The target is a DUF192 domain-containing protein from an unclassified Bordetella: MAGPTHAQGITEPQAVLPKTQLSAGIHIIQAEVANSDETRQRGLMFRKRLDGNDGMLFVFERPDKQCFWMHNTPLPLSIAFIADDGTIVNIDDMAPETDDTHCSRKPVRYALEMAQGWFADHGISAGKKIDGLP

The starting design is a 69-residue minibinder: QELDFGQNLNLMFNFFRRVAKLVVGSDDLEGMTEEEAIKIYKYLKKNDLKPTESALKVIFREDIIKKLQ

The site includes the target's loop from K65 to W69, helical Q41, strand residues F60 and E113, and its N-terminal segment. The binder meets it with an opening loop, the start of helix 1 and part of helix 3. All structures and outcomes here come from prediction, and none has been measured. Each design is compared with the parent, the best so far, and its changes are kept only if it ranks higher.

Q7E, in the binder's opening loop, is predicted to impair binding. Q7 pairs its backbone with target Q41 and W69, lies against M45 and F68, and hydrogen-bonds to L44 and E113. Glutamate gives no reliable pose, plausibly because it brings a negative charge up to target E113.

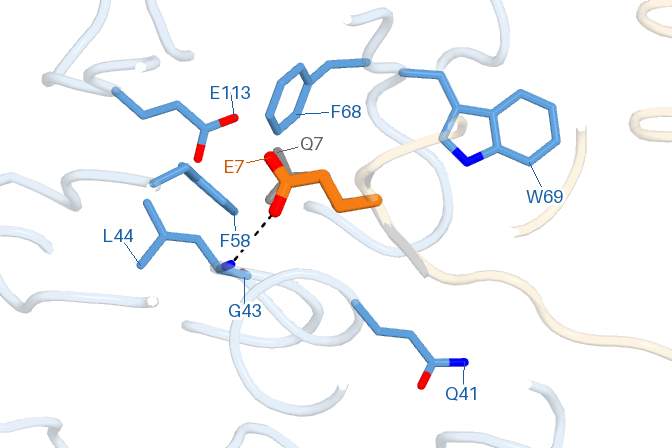
Q7E near target Q41, W69 and E113, with the old side chain gray, the new one orange and target residues blue. Only one of the repeated predictions is pictured each time, with dashes for its possible hydrogen bonds; the text follows the consensus of the predictions, so the two can differ.

With Q7I and F15E together, predicted binding is much weaker. Isoleucine lacks the amide with which Q7 reaches target E113, while glutamate replaces a helix 1 ring that only grazes target T5. The complex cannot be modelled with confidence, and either change could be responsible.

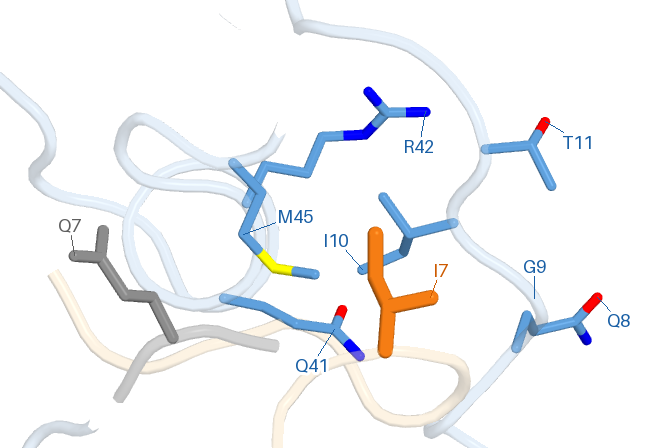
Q7I laid onto the parent's pose, near target Q41, R42 and M45.

N8W ranks far lower. The loop asparagine rests against target F60 and F68 while hydrogen-bonding to Q66 and the C67 backbone. No dependable pose emerges with tryptophan, which is probably too bulky here and cannot reproduce those bonds.

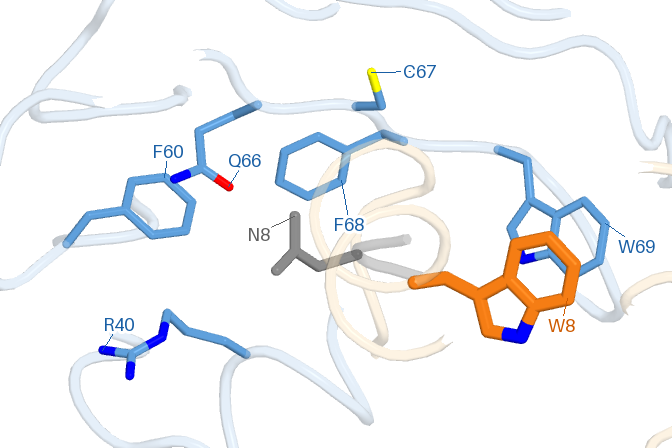
N8W laid onto the parent's pose, near target F60, Q66, C67 and F68.

D4E is predicted to improve binding, and this design becomes the parent. D4 lies against target G9 and I10 and makes a backbone hydrogen bond to Q41. The longer glutamate only brushes target A7 and I10, and binder L3 loses its contact with A7. These contacts do not explain the gain.

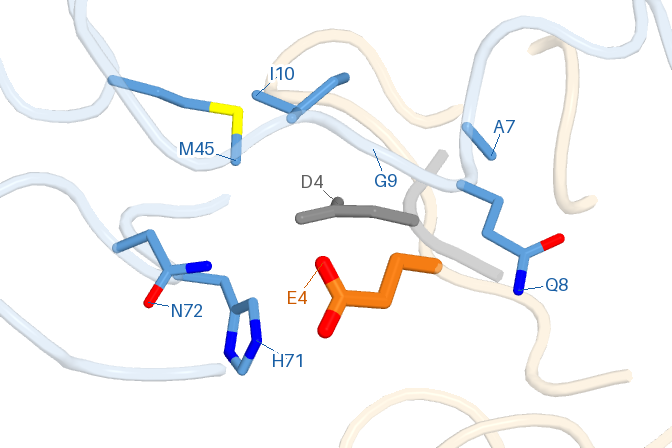
D4E beside target A7, Q8, G9 and I10.

Predicted binding is stronger with Q7R, which is carried forward alongside E4. Arginine retains the backbone pairing with target Q41 and W69 and the contact with M45. It gives up L44 and F68, but reaches T73 and forms a salt bridge with E113. Since glutamate at the same position ranks lower, complementary charge is the likely advantage.

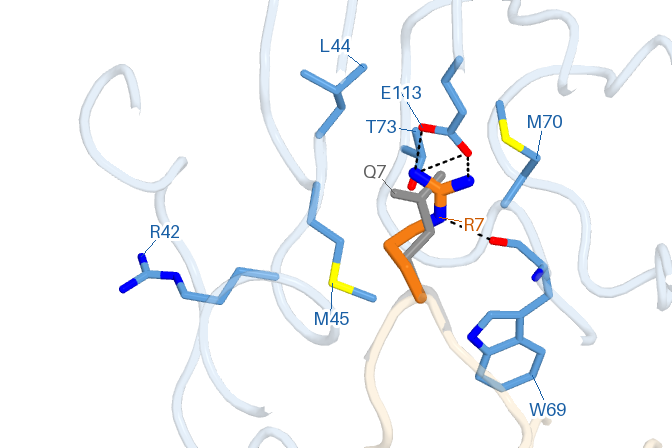
Q7R among target M45, W69, T73 and E113.

L9I with N10G, at the start of helix 1, ranks far below the parent. Isoleucine keeps leucine's contacts with target C67, W69 and T101 but misses F68. Glycine forfeits N10's hydrogen bonds to target Q66 and the backbones of K65 and C67. Both packing and polar contacts go, so their separate costs are unknown.

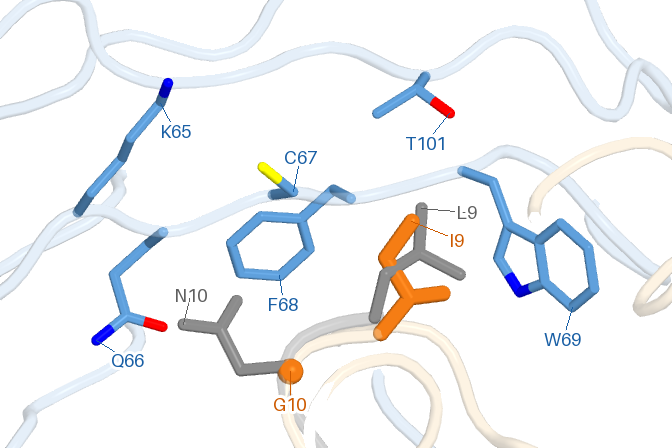
L9I and N10G against target K65 to W69 and T101.

Combining N8D and L9F makes predicted binding much weaker. Aspartate cannot donate a side-chain hydrogen bond as N8 can to the target C67 backbone, and it puts a charge beside F60 and F68. Phenylalanine may crowd the space L9 fills. With no trustworthy pose, both explanations remain tentative.

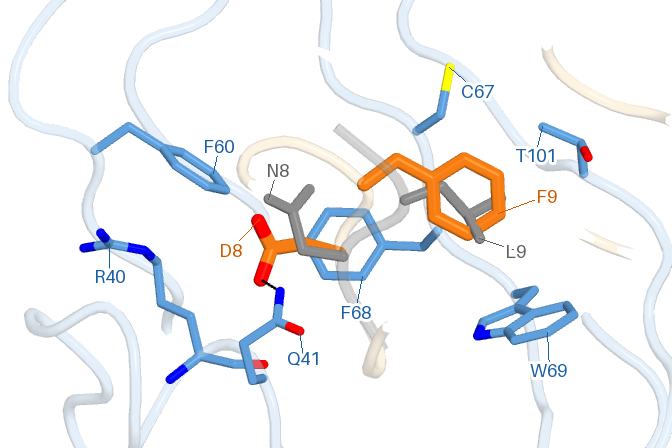
N8D and L9F near target F60, C67, F68 and W69.

F15I is predicted to impair binding greatly. In this parent, the helix 1 phenylalanine rests on target P4. Isoleucine makes no lasting target contact, and binder L11 also loses its contact with target Q41. The penalty is large for so few contacts, so the ring may also help position the helix.

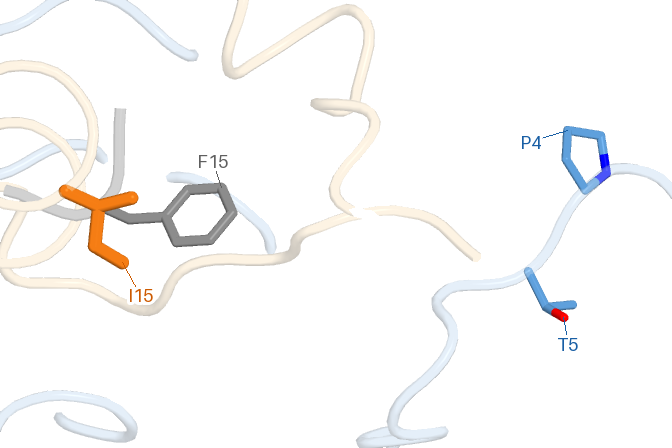
F15I near target P4 and T5.

The design carrying L11P and M12L ranks higher and becomes the parent. Proline touches target Q41 as L11 does, whereas leucine gives up M12's contact with target W69. Proline often suits a helix's first turn and may stiffen it, but the contacts do not account for the gain, and neither change can be credited alone.

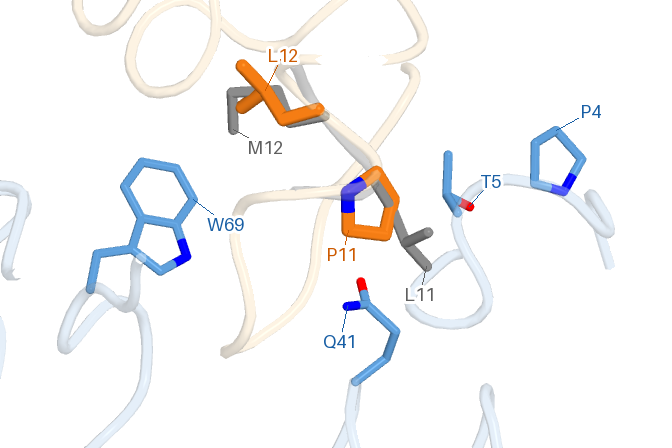
L11P and M12L near target Q41 and W69.

Predicted binding is far weaker after V58Y. This helix 3 valine sits against target W69, which binder L9 and S54 also touch. Tyrosine yields no confident model of the complex, suggesting too little room for a large ring.

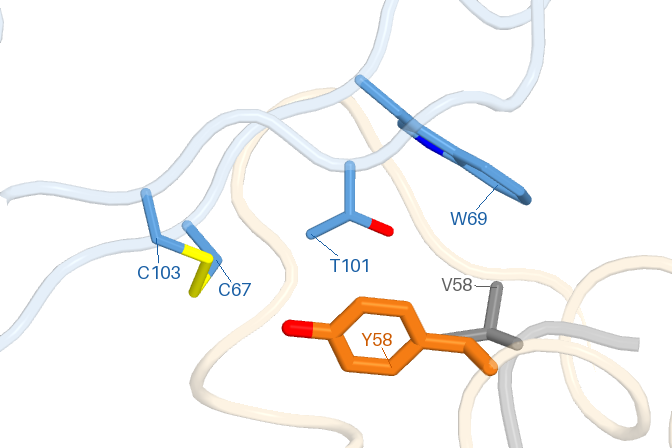
V58Y near target C67, W69 and T101.

E2R with L9M ranks lower. In the opening loop, E2's backbone hydrogen bond to target Q8 gives way to a glancing contact. Methionine preserves all of L9's partners. Elsewhere, binder R7, L12 and F13 gain packing, while E4 loses its bond to target Q8 and P11 leaves Q41. A loosened N-terminal attachment may contribute, though the two changes are not separated.

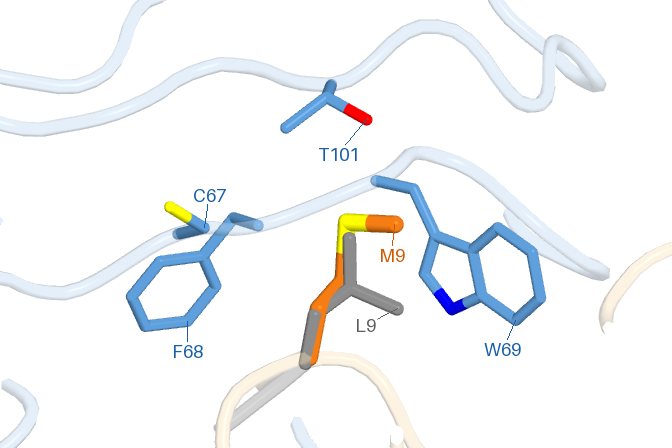
L9M against target C67, F68, W69 and T101.

G6Y makes predicted binding much weaker. The loop glycine forms backbone hydrogen bonds to target Q41 and W69. Tyrosine keeps the W69 bond, packs against T5 and Q41, and bonds to H6. However, the backbone bonds from binder positions 6 and 8 to target Q41 disappear, as do those from E2 and E4 to target Q8. Accommodating a side chain probably distorts the loop.

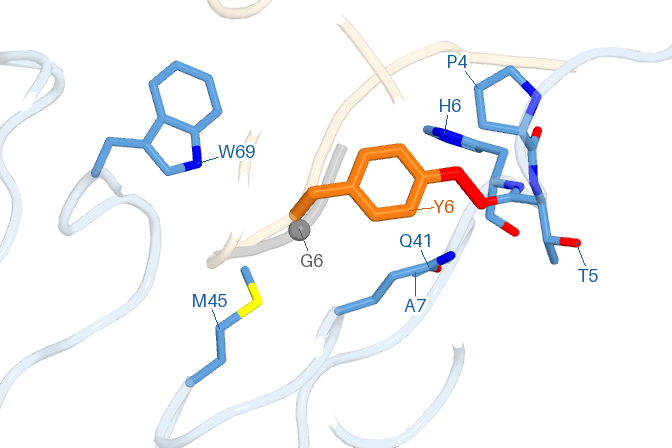
G6Y among target T5, H6, Q41 and W69.

R7W ranks far below the parent and has no reliable pose. Tryptophan cannot replace arginine's salt bridge with target E113, and its rigid ring probably fits poorly where a slender chain passes M45 and T73.

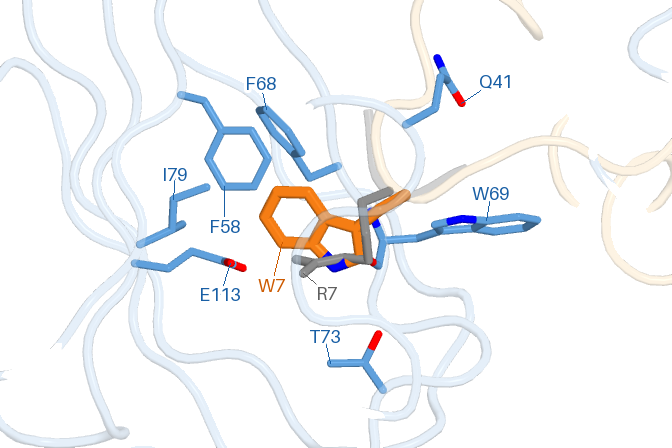
R7W near target F68, W69, T73 and E113.

Together, N8P and L9A are predicted to impair binding severely. Proline still touches target F60 and F68 and adds R40, but loses N8's hydrogen bonds to Q41, Q66 and C67. Alanine keeps the backbone pairing with target C67 yet falls short of F68, W69 and T101. Either loss could matter.

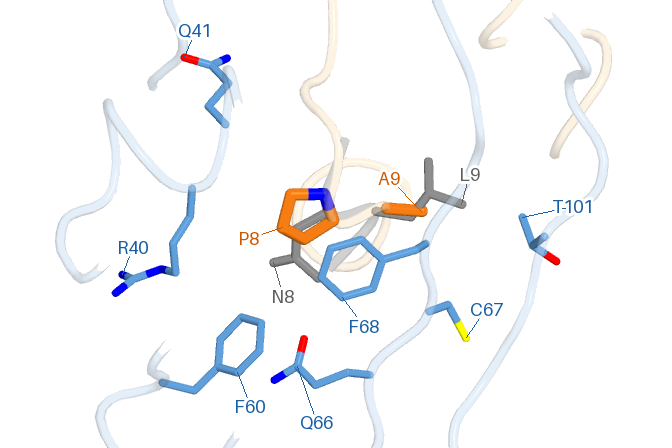
N8P and L9A near target R40, F60, C67 and F68.

Predicted binding is weaker with E4L and A55R. Leucine trades E4's backbone bonds to target T5 and Q8 for packing against I10, E38 and Q41, and binder E2 also loses its bond to Q8. In helix 3, arginine lies against target W69, which alanine only skims, but neighbouring S54 loses its contacts with W69 and D99. The new packing apparently fails to repay these losses.

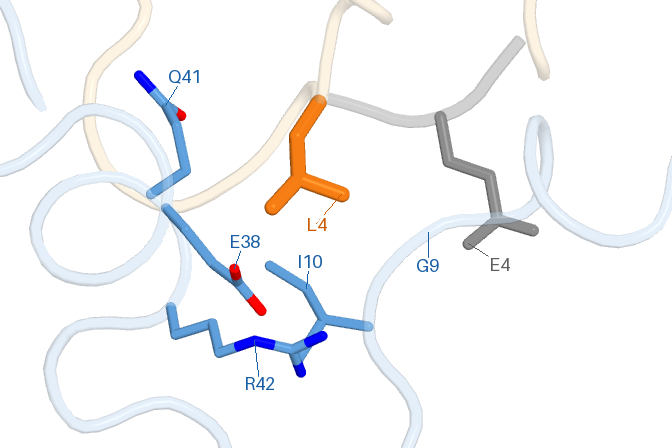
E4L near target I10, E38 and Q41, with the parent laid onto the new pose.

P11D paired with V19I ranks lower. Aspartate replaces proline's packing on target Q41 with a hydrogen bond, while isoleucine, further along helix 1, just reaches target M1. Binder R7 gains target F68, but E4 loses Q8 and N8 loses F60. Removing proline may shift the adjoining loop, although V19I could also contribute.

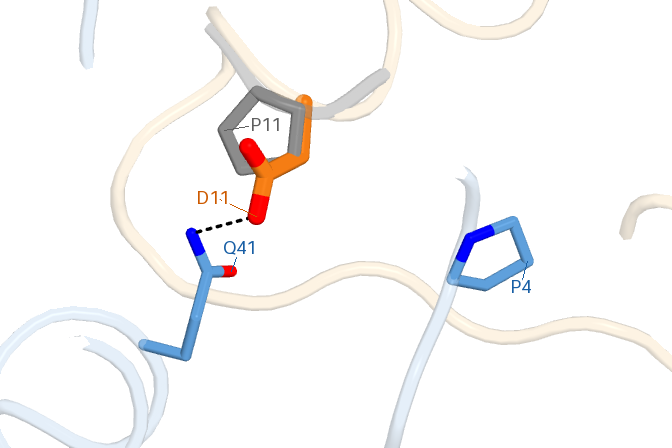
P11D near target P4 and Q41.

With L9V, predicted binding is much weaker. Valine preserves the backbone pairing with target C67 and still touches W69, but no longer reaches F68 or T101. Binder E4 and P11 also lose target Q8 and Q41, respectively. This single change suggests that position 9 needs reach as well as hydrophobicity.

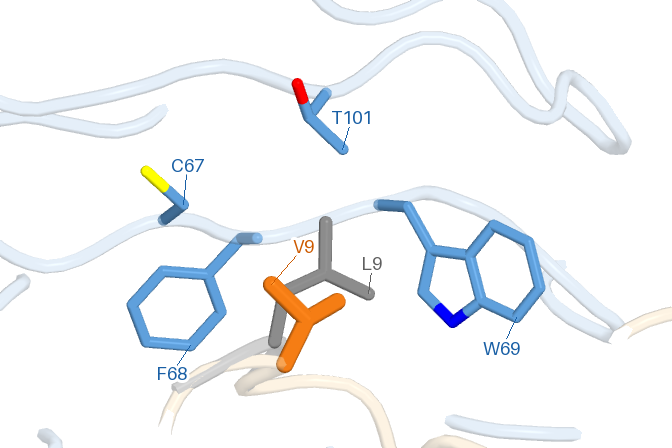
L9V against target C67, F68, W69 and T101.

The best design carries D4E, Q7R, L11P and M12L. It ranks far above the start, with a confidently predicted interface: QELEFGRNLNPLFNFFRRVAKLVVGSDDLEGMTEEEAIKIYKYLKKNDLKPTESALKVIFREDIIKKLQ

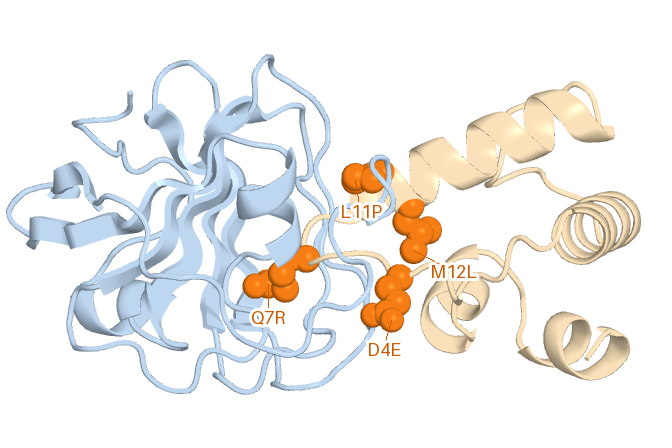
The final complex, with the target pale blue, the binder pale orange and side chains that differ from the start as orange spheres.

For this target, the predictions favor an interface carried by binder positions 6 to 10, whose backbone hydrogen-bonds to target Q41, C67 and W69. They favor glycine at 6 and a long, positive arginine at 7, facing target E113. Asparagines at 8 and 10 supply hydrogen bonds along target K65 to C67, and leucine at 9 spans C67, F68, W69 and T101. Around this core, the preferred design has compact S54 and V58 beside target W69, phenylalanine at 15, glutamate at 4, and P11 with L12, supported only as a pair.

The predictions argue against a negative charge at 7, large rings at 6, 7, 8 or 58, and a shortened side chain at 9. Added packing is also a poor trade in these models when it comes at the cost of the opening loop's hydrogen bonds.